The target is a cupin domain protein from Pseudomonadota, and the binder is a nanobody of 120 residues.

Target sequence: MEKIIIENLKKHAINADGSARAGFIHTAHCTIAFWNLEKGAVIPCHWHVHEACPIIIKGRLKLRVGDVTHVLGDGQCAVIASNVEHEALALEACEILEIYSPVREDYQQLDFRKVAWDVVAET

Starting nanobody: QLQLVESGGGLVQPGGSLRLSCEASGFTSKSSSSAWYRQAPGKQRELVAFIDSVFPPDYADSVKGRFTISRDNAKNTVYLQMNSLRPEDTAIYYCAKFGASGDFRFESYWGKGTPVTVSS

A model of the two together, with the target as the first chain:
Amino acid sequence: MEKIIIENLKKHAINADGSARAGFIHTAHCTIAFWNLEKGAVIPCHWHVHEACPIIIKGRLKLRVGDVTHVLGDGQCAVIASNVEHEALALEACEILEIYSPVREDYQQLDFRKVAWDVVAET
Amino acid sequence: QLQLVESGGGLVQPGGSLRLSCEASGFTSKSSSSAWYRQAPGKQRELVAFIDSVFPPDYADSVKGRFTISRDNAKNTVYLQMNSLRPEDTAIYYCAKFGASGDFRFESYWGKGTPVTVSS
């Protein structure tokens, strides 16, 4: 068993301007993401096979899931079913704990590669 | 090639109006959200207005009631109507379009910006 210190996780820019950054823990069954979103960051409309559960630690996030929209604040969460379209706007700067199942293999690749994402993190 | 081109910026007196336009070309997806951001010298870029395909637009508190975002999907163009302009609205205004890249990265596309100056 390895101890994981969340503050030491490498943060990856998931978008080009670096306004959406995350560190990841990958288990056998799920991915846990620790997001930092700047105020005004947009998570574009997308979908994936992974069920997702964003939990707002701090901030205000406007989240659209399908045709339903909520603003989530501190301690509030949503469950995004597999393959359902979703989009988000950070109304304030946000700290978000998000759980995915199954493991996000696409995000898993970030920790093994010195590729374009590391290069775009500052811009 | 994907392009966003802003126009309509300029110099205007306090209380005046401007209409910014953002014409998109090269986009084949309808992931449909668009936004206007602005950045004043020495300040962080801030969201001004956001529009998606489903729900009413969102506005920064500082512009609510004065600015209106709209779109014309036939022309692939997004507009920002800016009324009752104030000196603190002085900034470079950027349009952005979101979505539709097909990988895990949150793709966004940005214009080069159009400057707006509000002064006497």
């Amino acid at each position: 068993m390895e101890k994981i210190i969340i503050e030491n996780l490498k943060k990856h820019a998931i978008n080009a301007d670096g306004s959406a950054r995350a560190g990841f823990i990958h288990t056998a069954h799920c991915t846990i993401a620790f997001w930092n979103l700047e105020k005004g960051a947009v998570i574009p409309c997308h979908w994936h096979v992974h069920e997702a559960c964003p939990i707002i630690i701090k901030g205000r996030l406007k989240l659209r899931v399908g045709d339903v929209t909520h603003v989530l604040g501190d301690g509030q969460c949503a469950v995004i079913a597999s393959n359902v379209e979703h989009e988000a706007l950070a109304l304030e700067a946000c700290e978000i704990l998000e759980i995915y199942s199954p493991v996000r293999e696409d995000y898993q690749q970030l920790d093994f590669r010195k590729v374009a994402w590391d290069v775009v993190a500052e811009t | 090639q994907l392009q966003l081109v802003e126009s309509g910026g300029g110099l205007v007196q306090p209380g005046g109006s401007l209409r910014l336009s953002c014409e998109a070309s090269g986009f084949t997806s309808k992931s449909s959200s668009s936004a206007w951001y602005r950045q004043a010298p020495g300040k962080q870029r801030e969201l001004v207005a956001f529009i998606d395909s489903v729900f009413p637009p969102d506005y920064a508190d500082s512009v609510k009631g004065r600015f209106t975002i709209s779109r014309d999907n036939a022309k692939n163009t997004v507009y920002l109507q800016m009324n009752s302009l104030r000196p603190e609205d002085t900034a470079i205004y950027y349009c952005a379009k979101f979505g539709a890249s097909g990988d895990f990265r949150f793709e966004s596309y940005w214009g080069k910006g159009t400057p707006v100056t509000v002064s006497s």

Numbering is sequential along each chain, with no antibody scheme. The site on the target includes a hydrophobic patch around Val42, Pro44 and Leu89, a charged group of Lys62, Arg64 and Glu87 on strands, a loop around Ile14, and a helix carrying Asp106, Tyr107 and Leu110. All structures and binding effects here are computed, not measured. Each candidate is made from the best design so far, the parent, and compared with it.

## Candidate 1: Phe50→Val

Phe50 in the binder's CDR2 rests against target Val42 and Leu89. Against the parent, Phe50→Val is predicted to lose heavily on binding. No reliable bound arrangement emerges, but valine is plausibly too short to cover this patch as the ring does.

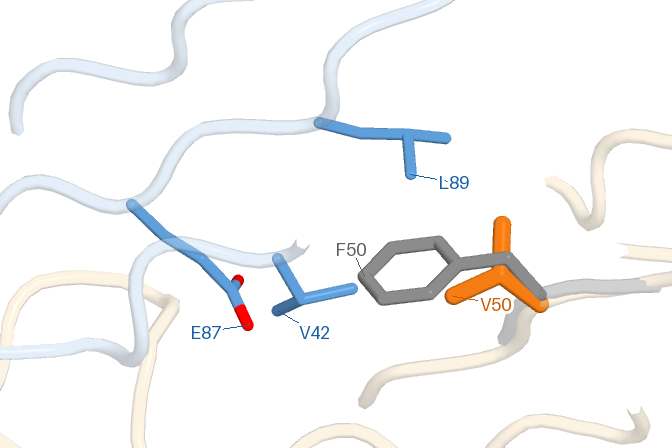
Phe50→Val laid onto the parent's pose, with the old side chain gray, the new one orange, and target Val42, Glu87 and Leu89 blue. These views use one predicted model apiece and draw its polar contacts as dashes; the text counts only contacts that most of the models share.

## Candidate 2: Asp58→Pro/Phe104→Val/Arg105→Ser

Binder Asp58 forms a salt bridge with target Lys62 and touches Leu89. In CDR3, Phe104 lies against the target's helix and Arg105 against its Trp117. With all three replaced, the binder is expected to bind far less readily. The complex is too uncertain to interpret, and no single mutation can be blamed.

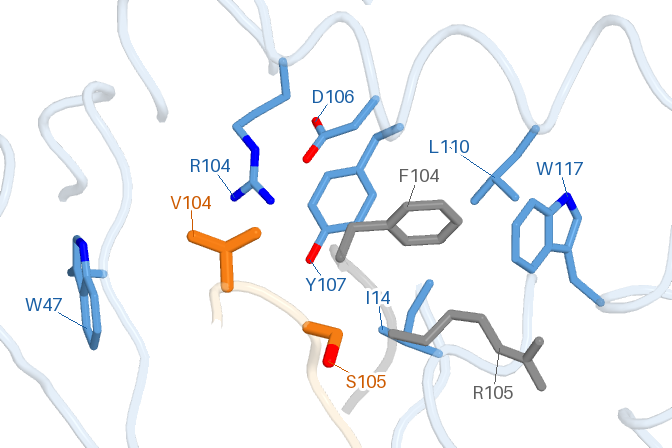
Phe104→Val/Arg105→Ser laid onto the parent's pose, with target Asp106, Tyr107, Leu110 and Trp117.

## Candidate 3: Asp58→Glu/Phe98→Tyr/Phe106→Met

This candidate lengthens the acid paired with target Lys62 and changes two CDR3 rings. Phe98 covers target Val42 and Pro44, while Phe106 nestles among target Ile14, Trp35, Ile43 and Pro44. It is predicted to bind much more weakly than the parent and cannot be placed with confidence. Disturbed ring packing is one possible cause, though the mutations cannot be separated.

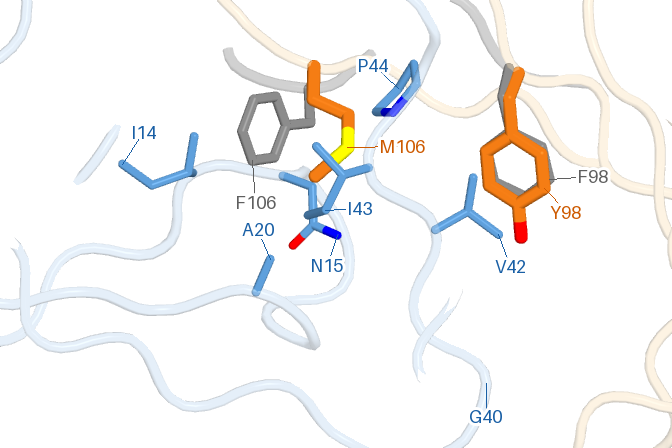
Phe98→Tyr/Phe106→Met laid onto the parent's pose, with target Ile14, Val42, Ile43 and Pro44.

## Candidate 4: Phe106→Tyr

Besides burying its ring, binder Phe106 makes a backbone-to-backbone hydrogen bond with target Ile14. Here Phe106→Tyr leaves predicted binding essentially unaltered, and the parent stays. Tyrosine keeps that bond and most of the packing, trading target Ala20 for His46, so the site seems to tolerate the hydroxyl without rewarding it.

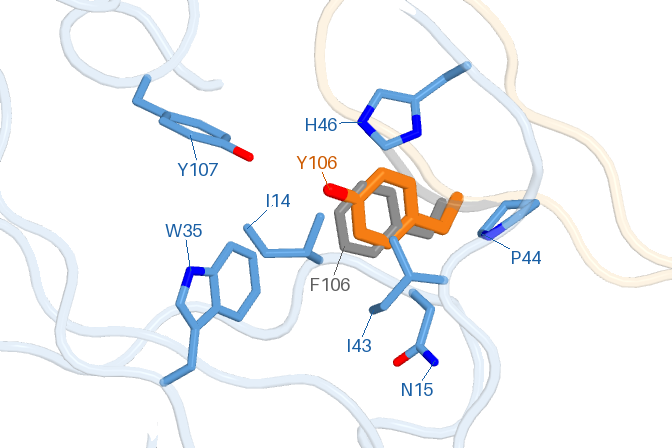
Phe106→Tyr with target Ile14, Trp35, Ile43, Pro44 and His46.

## Candidate 5: Glu107→Leu

Glu107 in CDR3 only grazes target Pro44. With Glu107→Leu in place, the target is predicted to be engaged about as well as by the parent. Leucine reaches target Trp117, while binder Phe106 loses contact with target Asn15. These changes may cancel out, and the mutation is not kept.

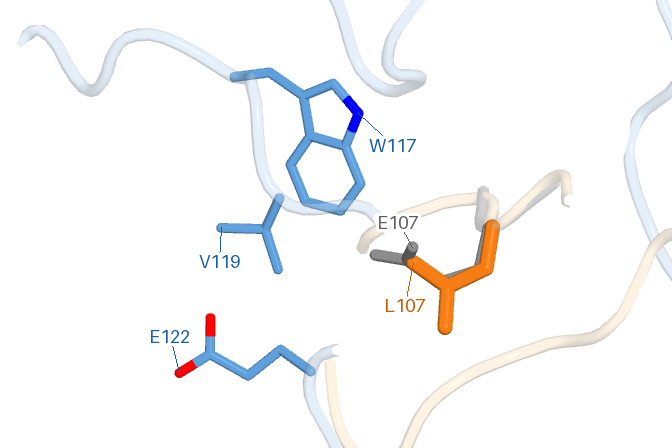
Glu107→Leu with target Trp117, Val119 and Glu122.

## Candidate 6: Phe104→Tyr/Arg105→Met/Glu107→Phe

These CDR3 residues respectively meet the target's helix, its Trp117 and, faintly, its Pro44. Against the parent, the combination is computed to lose by a wide margin. It adds bulk and removes two charges, but without a trustworthy complex the cause remains open.

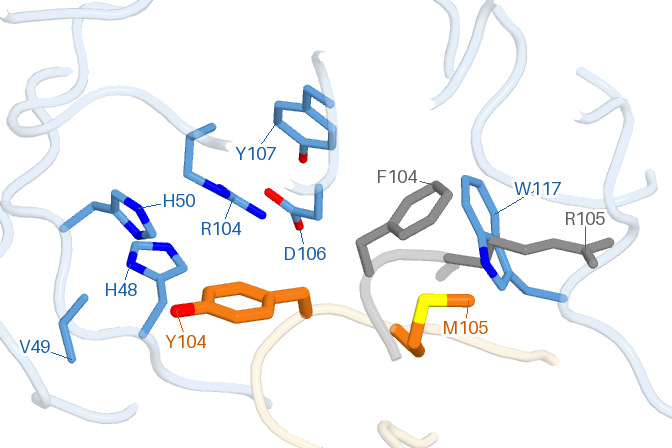
Phe104→Tyr/Arg105→Met with target Arg104, Asp106, Tyr107 and Trp117.

## Candidate 7: Phe104→Gly

This mutation removes the binder ring that leans on target Asp106, Tyr107 and Leu110. The binder is now predicted to bind more readily, and it becomes the parent. In place of the ring contacts, the backbone of Gly104 hydrogen bonds to target Tyr107. Glycine's small size and flexibility probably let the main chain settle against the helix.

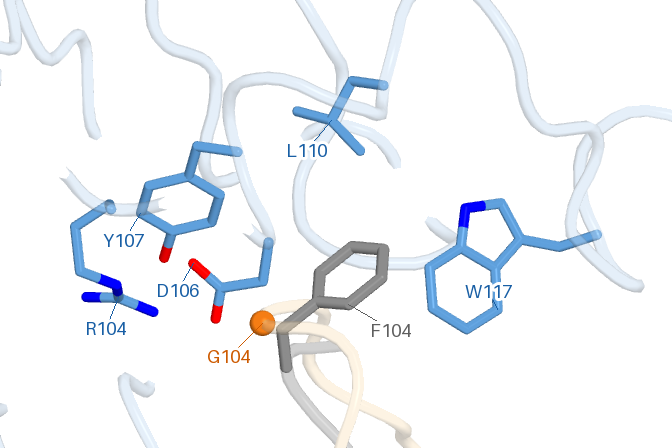
Phe104→Gly with target Asp106, Tyr107 and Leu110.

## Candidate 8: Ser33→Val/Asp103→Met/Gly104→Leu

Hydrophobic residues replace three that make polar contacts. Ser33 in CDR1 hydrogen bonds to target Glu87, binder Asp103 pairs with target Arg113, and binder Gly104 bonds to target Tyr107. This candidate is expected to bind far more weakly than the parent, and its placement is uncertain. Valine and methionine cannot reproduce the old polar links, and leucine may crowd the helix, but their shares in the loss are unknown.

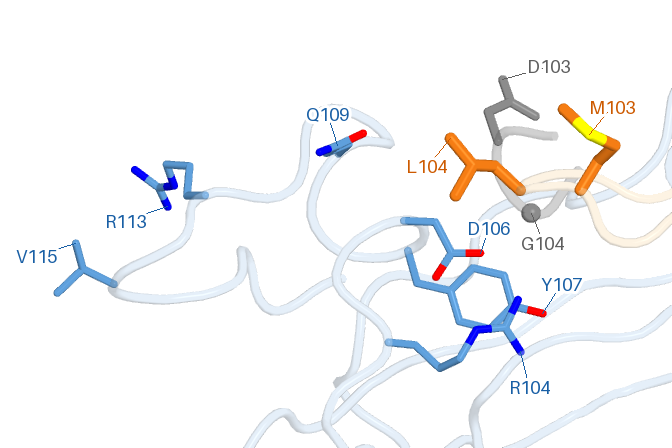
Asp103→Met/Gly104→Leu with target Asp106, Tyr107 and Arg113.

## Candidate 9: Phe55→Glu

Phe55 in CDR2 lies on target Arg64 and Thr69. In this binder, Phe55→Glu makes little difference to computed binding and is not carried forward. Glutamate touches target Lys62 and hydrogen bonds to Thr69, which suggests that this polar surface accepts an acid about as well as a ring.

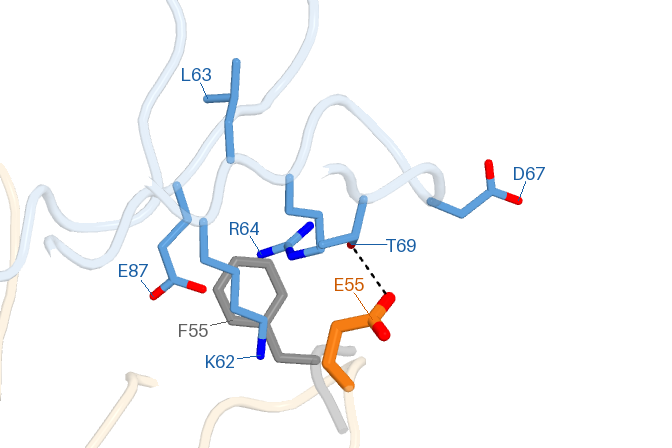
Phe55→Glu with target Lys62, Arg64 and Thr69.

## Candidate 10: Phe50→Ile

Binder Phe50 still spans target Val42 and Leu89. With Phe50→Ile in place, modelled engagement is worse than the parent's. Isoleucine reaches only target Val42. Elsewhere the binder loses links to target Glu87, Arg64 and His46, although its Phe106 gains a backbone bond to target Ala16. As with valine, a smaller branched side chain seems unable to bridge the patch.

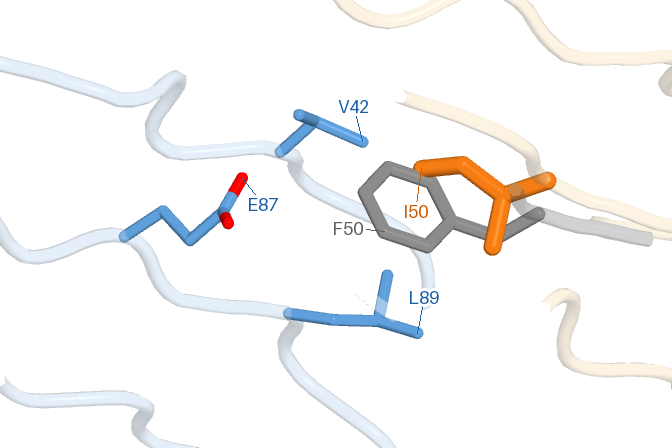
Phe50→Ile with target Val42, Glu87 and Leu89.

## Candidate 11: Ser33→His

Binder Ser33 hydrogen bonds to target Glu87. Against the parent, Ser33→His is predicted to lose on binding. Yet histidine keeps that bond, contacts target Pro44 and Cys45, and bonds to the Cys45 backbone, while binder Phe106 gains a bond to target Ala16. The contacts do not explain the loss, though fitting the larger ring may carry a cost.

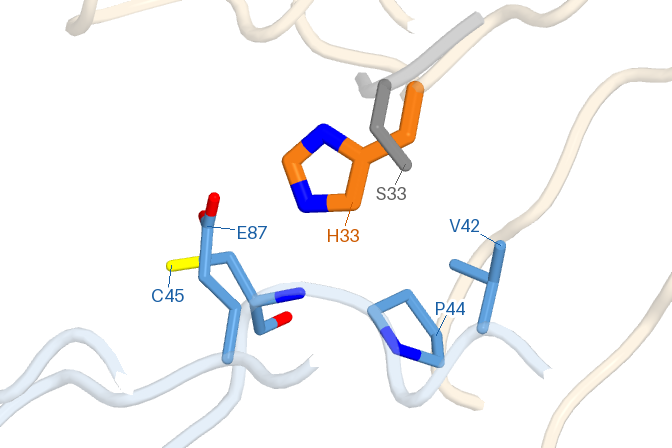
Ser33→His with target Pro44, Cys45 and Glu87.

## Candidate 12: Phe50→Thr/Phe55→Ile/Ser108→Thr

In the parent, Phe50 covers target Val42 and Leu89, Phe55 meets target Arg64 and Thr69, and Ser108 brushes target Ala16. After these mutations, the binder is expected to bind much less readily, and no convincing complex is found. Losing Phe50 is the natural suspect, given the valine and isoleucine results, but it is not isolated here.

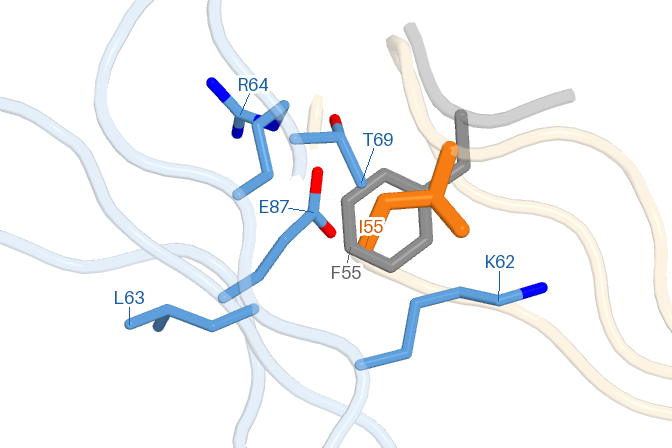
Phe55→Ile with target Lys62, Arg64 and Thr69.

## Candidate 13: Pro56→Ile

Pro56 in CDR2 makes only glancing contact with target Lys62. The Pro56→Ile binder is predicted to bind far more strongly than the parent and takes its place. Isoleucine itself is just as marginal at the interface, but its neighbours rearrange. Binder Ser53 now hydrogen bonds to target Arg64 and, through both side chain and backbone, to target Glu87. Binder Ser33 releases that glutamate, and binder Asp52 and Phe55 lose their links to the arginine. Lifting proline's backbone constraint probably lets CDR2 fit the charged strands better.

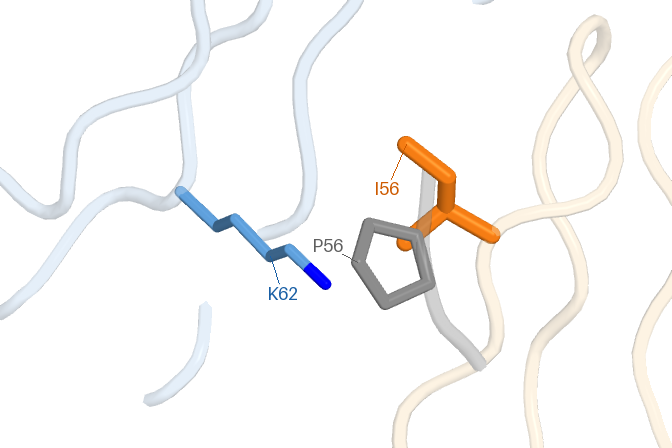
Pro56→Ile with target Lys62.

## Candidate 14: Asp103→Gly

In this parent, Asp103 only skims target Asp106. Asp103→Gly leaves predicted binding about the same and is not kept. Glycine lightly touches target Asp106 and Tyr107, and binder Gly104 gains a backbone bond to target Asp106. The acidic side chain appears dispensable in this setting.

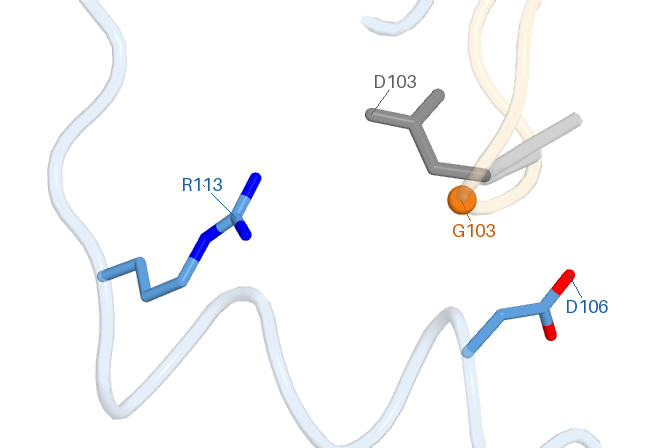
Asp103→Gly with target Asp106 and Arg113.

## Candidate 15: Glu107→Leu

Binder Glu107 now has no lasting contact with the target. With Glu107→Leu in place, computed engagement roughly matches that of the parent, which stays. Leucine meets target Asp118, while binder Phe106 gains contact with target Trp35 and loses a backbone bond to target Ala16. A tie in two backgrounds suggests that leucine offers little here.

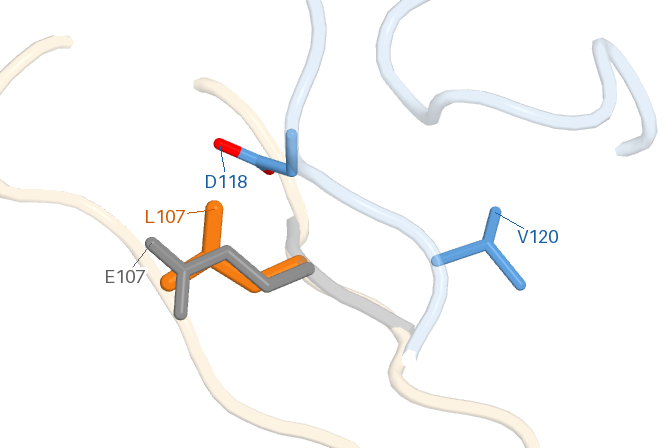
Glu107→Leu with target Asp118 and Val120.

## Candidate 16: Ser33→Ala/Asp58→Tyr/Arg105→Leu

Binder Ser33 now scarcely reaches target Val42 and Glu87. Binder Asp58 pairs with target Lys62 and touches Leu89, and binder Arg105 sits near the like charge of target Arg113. Against the parent, this combination is predicted to win on binding, and all three mutations are kept.

Ala33 remains peripheral, Tyr58 lies across target Leu89 and Leu91, and Leu105 settles on target Ile14. Binder Asp52 takes over the salt bridge to target Lys62, and binder Phe98 regains target Pro44. More hydrophobic cover and less charge repulsion are plausible reasons, though no single mutation can be credited.

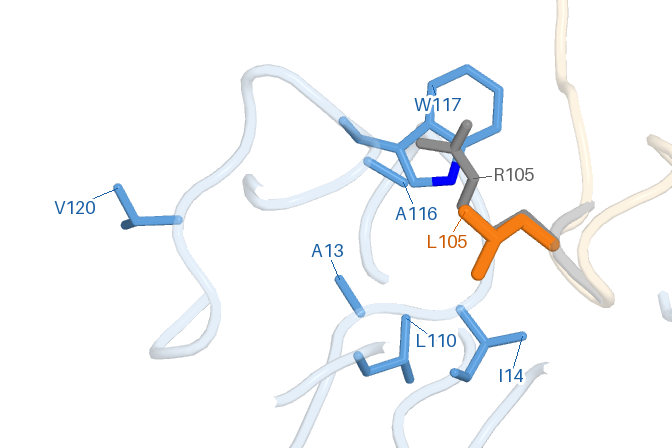
Arg105→Leu with target Ile14, Leu110 and Trp117.

## What the target wants

The best design carries Ser33→Ala/Pro56→Ile/Asp58→Tyr/Phe104→Gly/Arg105→Leu. It is predicted to bind far better than the starting nanobody, with a confidently modelled interface.

Final sequence: QLQLVESGGGLVQPGGSLRLSCEASGFTSKSSASAWYRQAPGKQRELVAFIDSVFIPYYADSVKGRFTISRDNAKNTVYLQMNSLRPEDTAIYYCAKFGASGDGLFESYWGKGTPVTVSS

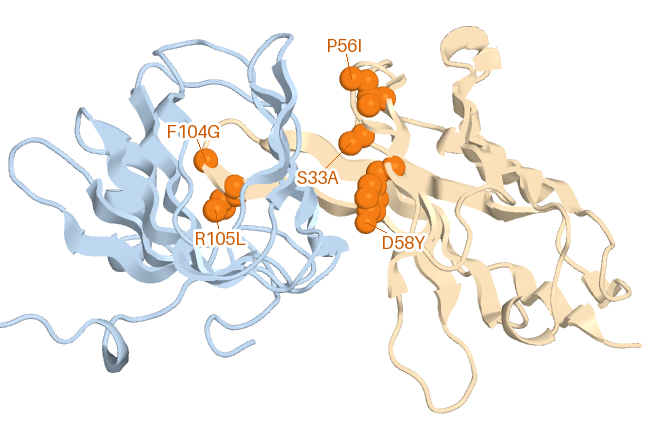
The whole final complex, with the target pale blue, the binder pale orange, and side chains that differ from the start as orange spheres.

The predictions favor broad hydrophobic cover of target Val42, Pro44 and Leu89, supplied by binder Leu47, Phe50 and Phe98, with framework Tyr37 bonding to the backbone of target Gly40. The case for a ring is clearest at binder position 50. At binder position 106, phenylalanine and tyrosine serve about equally, with the backbone bonded to the target's Ile14 loop.

Against the charged strands, they favor isoleucine over proline at binder position 56, apparently so that binder Ser53 can bond to target Arg64 and Glu87. Beside the helix, they favor glycine at binder position 104. Binder Tyr58, Leu105 and Ala33 are favored as a set, while the single substitutions tried at binder positions 55, 103 and 107 change little.

The predictions argue against shrinking binder Phe50, placing histidine at position 33, or restoring the ring at position 104. Extra contacts alone are a poor guide on this surface, where the fit of the loop backbones seems to matter alongside side-chain packing.